The nanobody in this study covered a patch of a DUF1659 domain-containing protein from Clostridium, made up of a strand, the loop that follows it and one face of a helix. The helix offered mostly aliphatic side chains, with an aspartate near one end, while the loop carried polar amides and the strand presented a phenylalanine and exposed backbone. All structures and binding effects described here were computed, and none was measured.

Target sequence: MPAETSLVSKSLILEIENGTKSSGEILYRKKTFSGLNPNATPEDLLVVAKAIKAVLADNTGRFLESDLSELIEV

Starting nanobody: QVQLQESGGGLVQAGGSLRLSCAVSGISVSYAVVYWYRQAPGKQRELVAIIIGGSPTEYADSAKGRFTISRDNTKNTVYLQMDNLKPEDTAVYYCNAYYDRTEYWGQGTQVTVSS

Residues are numbered sequentially along each chain, without an antibody numbering scheme. In the starting model, the binder's CDR1 met the target's loop and helix, CDR2 lay against the strand and helix, and CDR3 gathered around target D44. Each variant was made from, and compared with, the best design up to that point, called the parent sequence.

## Variant 1: Y98W

Binder Y98, in CDR3, hydrogen-bonded to target D44 and rested against both D44 and V47 on the helix. With tryptophan in its place, predicted affinity was lower, and the substitution was discarded. No reliable bound arrangement emerged. The indole may have been too broad for this spot, or unable to place its donor where the tyrosine hydroxyl had been.

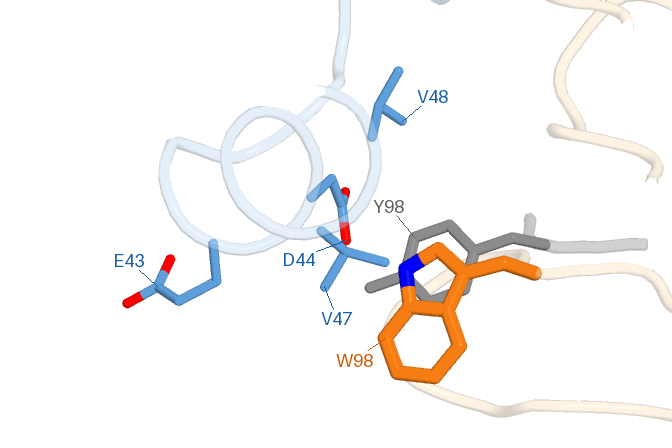
Y98W beside target E43, D44, V47 and V48, with the old side chain in gray, the new one in orange and target residues in blue. Each close-up shows one of several predicted models, with close polar atoms joined by dashes; only those that persist from model to model count as bonds in the text.

## Variant 2: I50R

The CDR2 residue I50, which lay against A51 and I52 of the target helix, was changed to arginine. Computed binding went down, so the parent sequence was kept. The variant could not be placed on the target with confidence, plausibly because a long, charged side chain is costly to bury against hydrocarbon.

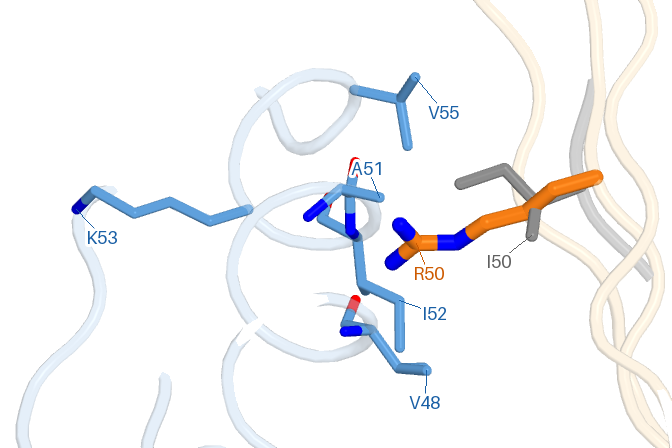
I50R, laid onto the parent's pose, with target V48, A51, I52, K53 and V55.

## Variant 3: Y99L and D100L

Neighboring CDR3 residues both became leucine. Y99 had only grazed target N37, and D100 had held its negative charge close to that of target D44. The modelled interface improved, and this variant became the parent sequence.

L99 now leaned on target N37 and L100 on N39. Elsewhere, the binder's framework L47 reached target A51, while binder I52 lost touch with target V48. Relief of charge repulsion was a likely contribution, although the substitutions were not tested separately.

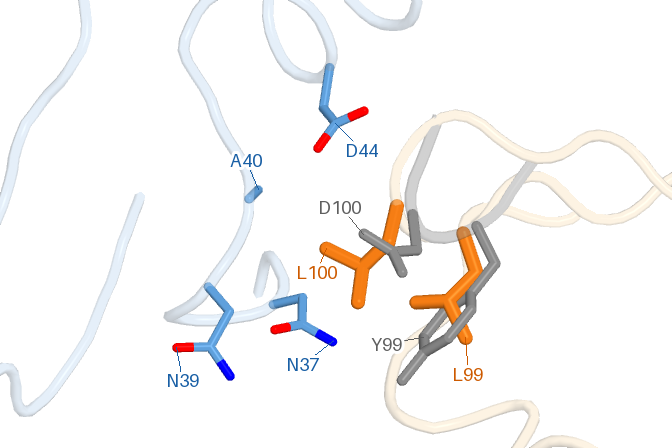
Y99L and D100L with target N37, N39, A40 and D44.

## Variant 4: L100V

Binder L100, in contact with target N39, was shortened to valine. Predicted affinity was essentially unchanged, and leucine stayed. V100 touched both N37 and N39, but binder L99 gave up its contact with N37. The target loop seemed to accept either aliphatic residue.

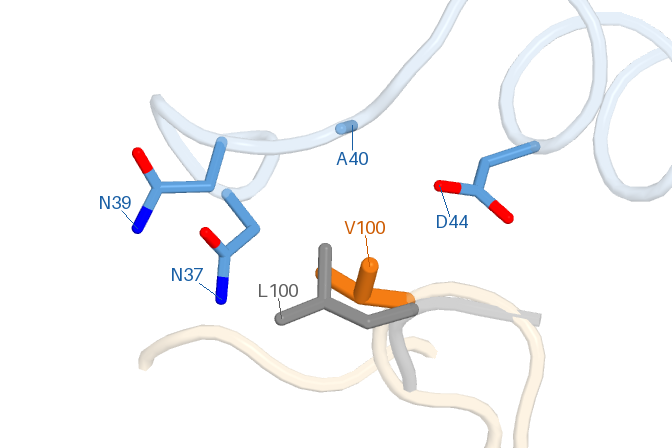
L100V with target N37, N39, A40 and D44.

## Variant 5: Y98S

Serine replaced binder Y98, the ring that covered target D44 and V47 and hydrogen-bonded to the aspartate. The substitution was expected to reduce affinity and was not retained. The bound geometry became uncertain. Serine kept a hydroxyl, but probably held it too near the backbone to reach D44 and left V47 uncovered.

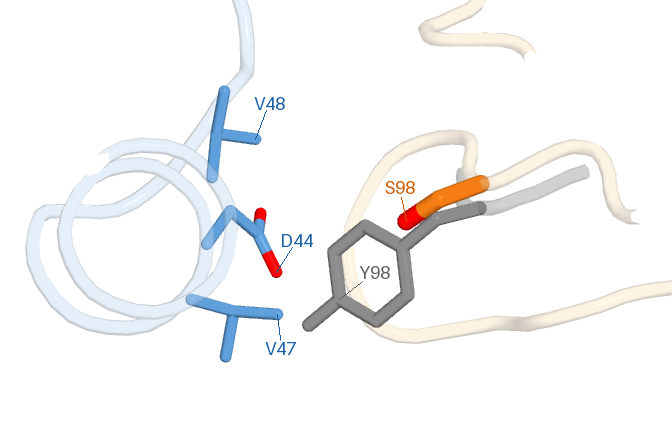
Y98S with target D44, V47 and V48.

## Variant 6: Y98H

The same tyrosine, with its hold on target D44 and V47, was next exchanged for histidine. Predicted binding was stronger, and H98 entered the parent sequence.

The imidazole preserved the hydrogen bond to D44 and the contacts with D44 and V47. Binder I52 also regained target V48, and L100 extended to target N37. Taken with the tryptophan and serine variants, this suggested that the site suited a compact ring with a donor within reach of the carboxylate.

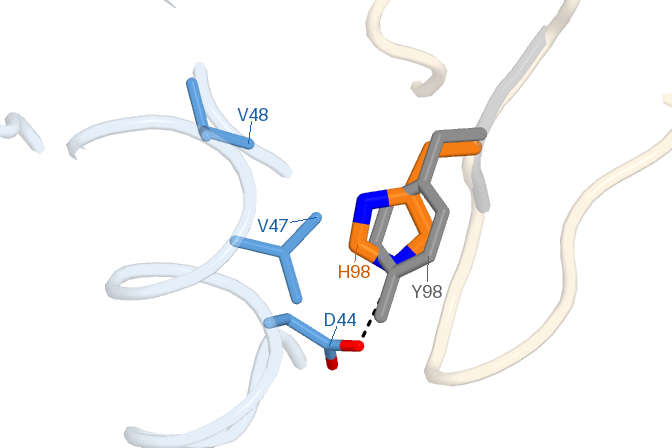
Y98H with target D44, V47 and V48.

## Variant 7: L100K

Binder L100, now lying across target N37 and N39, was replaced by lysine. Computed binding fell sharply, and the substitution was dropped. No dependable model of the complex was obtained. A positive charge might have seemed a natural partner for nearby target D44, but the cost of stripping water from it may have outweighed any attraction.

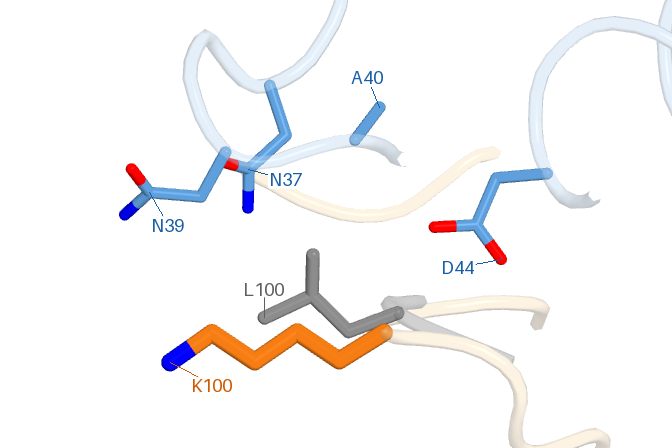
L100K with target N37, N39, A40 and D44.

## Variant 8: I52Q

Binder I52, in CDR2, sat among target F33, L36, V48 and I52, where the strand, loop and helix came together. With glutamine there, predicted affinity was much lower, and isoleucine was kept. The variant had no well-defined position on the target. An amide in this hydrophobic cluster would probably have lost its hydrogen bonds to water with little to replace them.

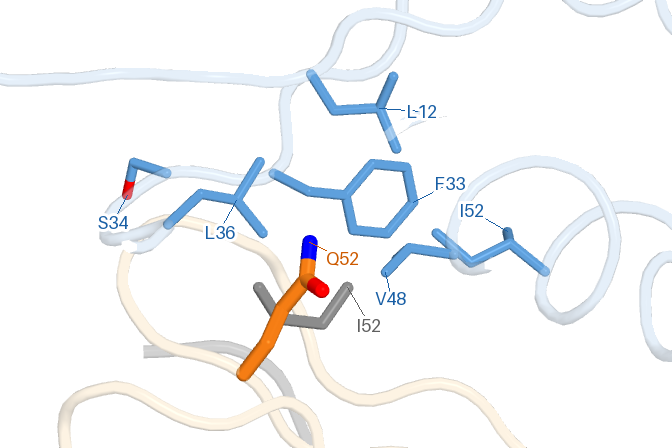
Binder I52Q, laid onto the parent's pose, with target L12, F33, S34, L36, V48 and I52.

## Variant 9: E58V

The CDR2 residue E58 formed a salt bridge with target K31 and touched target F33. Its substitution by valine was expected to enhance affinity, and the variant took over as the parent sequence.

V58 gave up the salt bridge but contacted both F33 and I52 of the target. The backbone of binder Y31 gained a hydrogen bond to target N37, while L99 and L100 drew away from that residue. Extending the hydrophobic cluster was apparently worth more than an ion pair, which often contributes little when exposed to water.

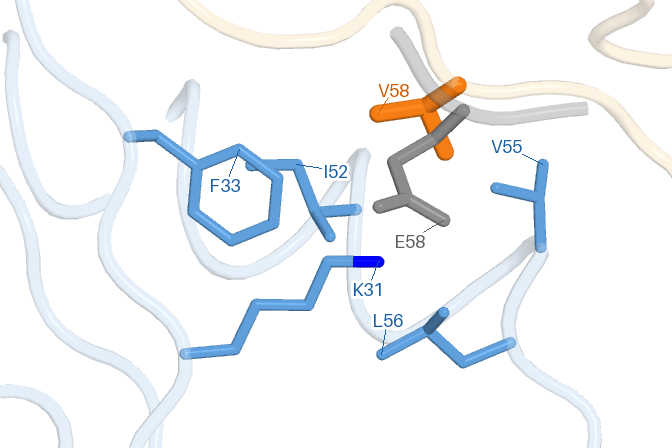
E58V with target K31, F33, I52, V55 and L56.

## Variant 10: H98Y

Binder H98, hydrogen-bonded to target D44 and set against D44 and V47, was returned to tyrosine. The modelled interface deteriorated, so histidine remained.

Tyrosine made the same local contacts. Binder V58 gained target V55 and L99 regained N37, but the backbone hydrogen bond from Y31 to N37 disappeared. The longer side chain may have shifted the binder slightly. Although the contacts did not explain it clearly, the preference for histidine had now held in different backgrounds.

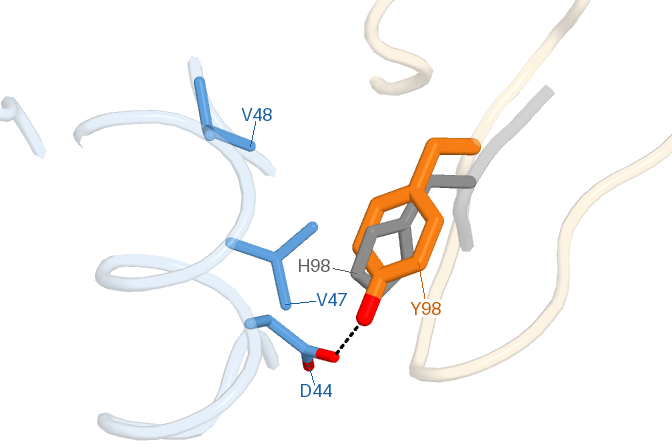
H98Y with target D44, V47 and V48.

## Variant 11: Y31F

In CDR1, Y31 engaged target N37 through a backbone hydrogen bond. Changing it to phenylalanine left computed binding about level, and the parent sequence stood. F31 made the same bond, which suggested that the tyrosine hydroxyl had added little.

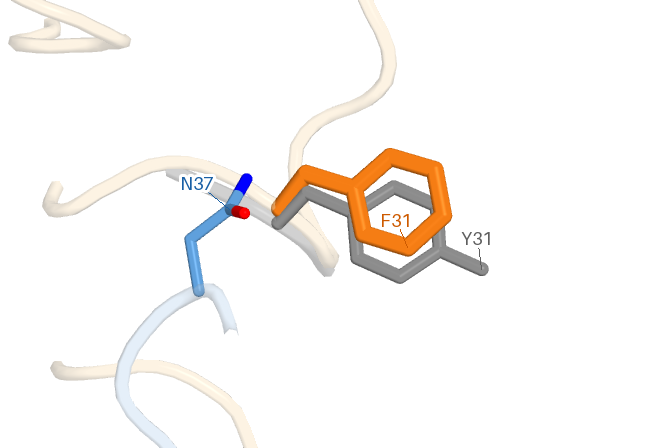
Y31F with target N37.

## Variant 12: Y31L and L99Y

Leucine replaced binder Y31, whose backbone bonded to target N37, and L99, only marginally in contact with N37, reverted to tyrosine. Computed binding went up, and both substitutions were carried forward.

L31 kept the backbone bond and also nestled against N37, whereas Y99 remained peripheral. Binder L100 recovered its contact with N37, and binder P56 lost one with target F33. A closer fit around N37 was a plausible explanation, but neither substitution could be credited alone.

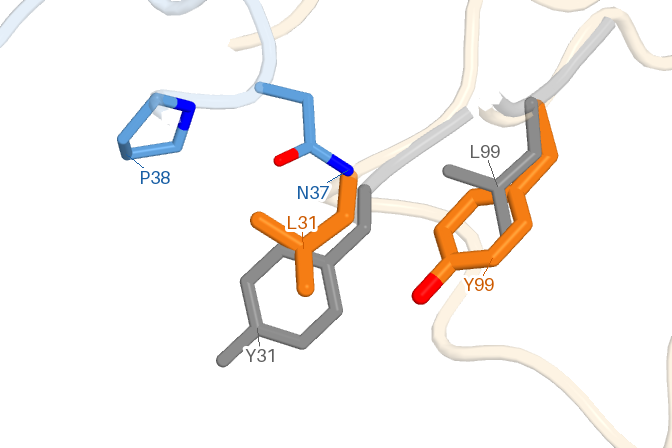
Y31L and L99Y with target N37 and P38.

## Variant 13: E103Q

The CDR3 residue E103, which just brushed target V47, became glutamine. Predicted affinity was higher, making this the new parent sequence.

Q103 was no more engaged than the glutamate had been. The new contacts appeared in CDR2, where the backbone of G53 hydrogen-bonded to that of target G35, and the backbones of G54 and S55 to that of target S34. Removing a negative charge near the acidic end of the helix may have helped the binder settle, but no local contact accounted for the result.

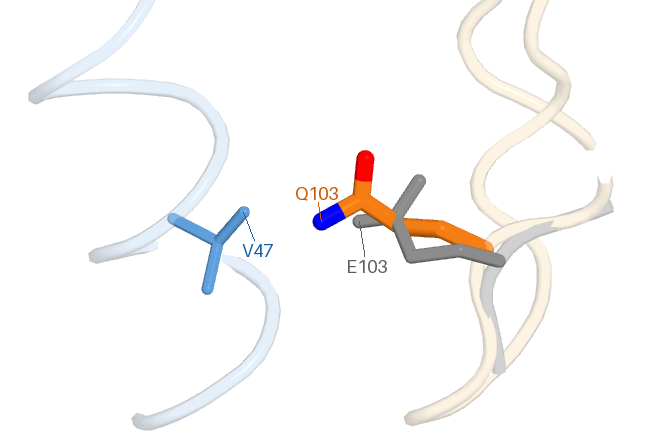
E103Q with target V47.

## Variant 14: S55D

Binder S55, whose main chain hydrogen-bonded to target S34, was changed to aspartate. Predicted binding was neither clearly stronger nor weaker, and serine was retained. D55 kept the same bonds, as suited an interaction made by the backbone, although the binder's framework A60 lost contact with target V55.

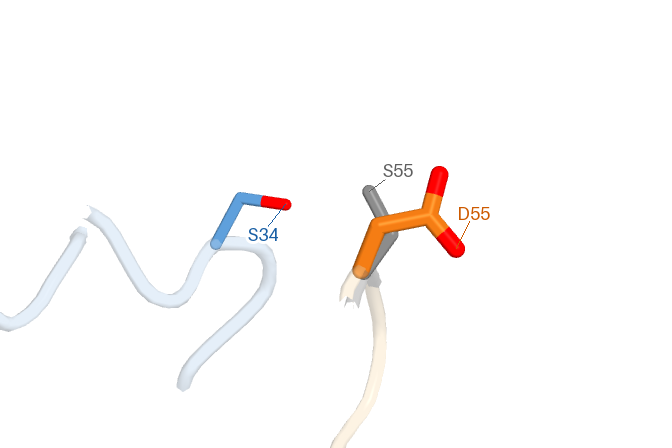
S55D with target S34.

## Variant 15: S55R and L100V

Arginine replaced binder S55, the backbone partner of target S34, and valine replaced L100, which spanned target N37 and N39. The modelled interface was about as good as before, and the parent sequence did not change.

R55 preserved the backbone bonds, while V100 reached only N39. Binder I52 traded target L36 for S34, R101 gained target T41, and A60 lost target V55. This agreed with the earlier signs of tolerance at both positions, though opposing effects could have cancelled.

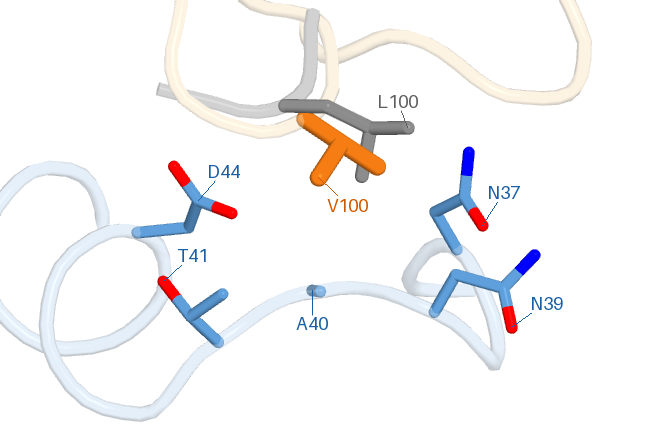
L100V with target N37, N39, A40, T41 and D44.

## Variant 16: Y35F and L100W

Binder Y35, a CDR1 residue resting on target A51, became phenylalanine, and L100, against target N37 and N39, became tryptophan. Predicted binding was far weaker, and neither substitution was kept.

F35 still touched A51, but W100 contacted only N39. In CDR2, G53 and G54 lost their backbone bonds to target G35 and S34, and P56, which had returned to target F33, parted from it. The bulky indole may have levered the binder away from the strand, but loss of the Y35 hydroxyl could also have been responsible.

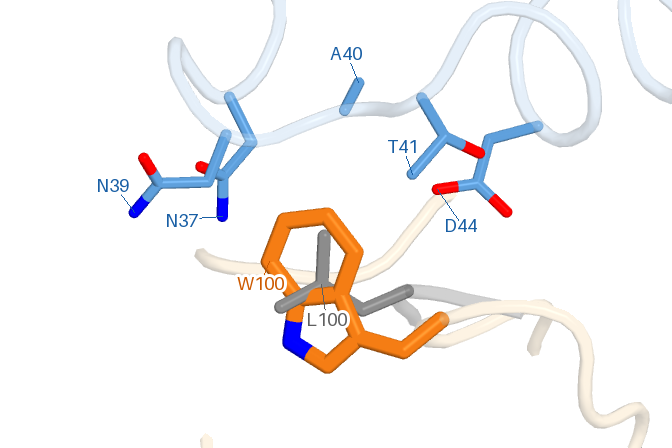
L100W with target N37, N39, A40, T41 and D44.

## The resulting design

The best design was variant 13, which differed from the start by Y31L, E58V, Y98H, D100L and E103Q. Its predicted binding was far stronger than that of the starting nanobody, and its interface was modelled with confidence.

Final nanobody: QVQLQESGGGLVQAGGSLRLSCAVSGISVSLAVVYWYRQAPGKQRELVAIIIGGSPTVYADSAKGRFTISRDNTKNTVYLQMDNLKPEDTAVYYCNAHYLRTQYWGQGTQVTVSS

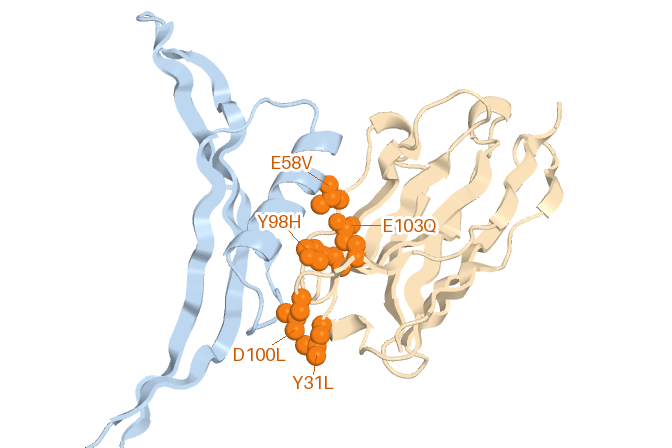
The whole final complex, with the target in pale blue, the binder in pale orange and the side chains that differ from the start as orange spheres.

## What the predictions favored

The predictions favored nonpolar cover for target F33, L36, V48, A51, I52 and V55. Binder I50, I52 and V58 supplied the center of it, flanked by V33, Y35, L47, P56 and A60. Arginine at 50 and glutamine at 52 were disfavored, and valine at 58 was preferred to a salt-bridging glutamate.

Target D44 was best served by histidine at binder position 98, ahead of tyrosine, tryptophan or serine, together with a backbone hydrogen bond from R101. Around target N37 and N39, the favored designs had leucine at 31 and leucine or valine at 100. Position 100 was best kept uncharged, and tryptophan there was suspect, though tested only alongside Y35F. At 103, glutamine was preferred to glutamate.

Finally, the best models paired the backbone of binder residues 53 to 55 with target S34 and G35. The side chain at 55 could vary, even in charge, with that pairing intact.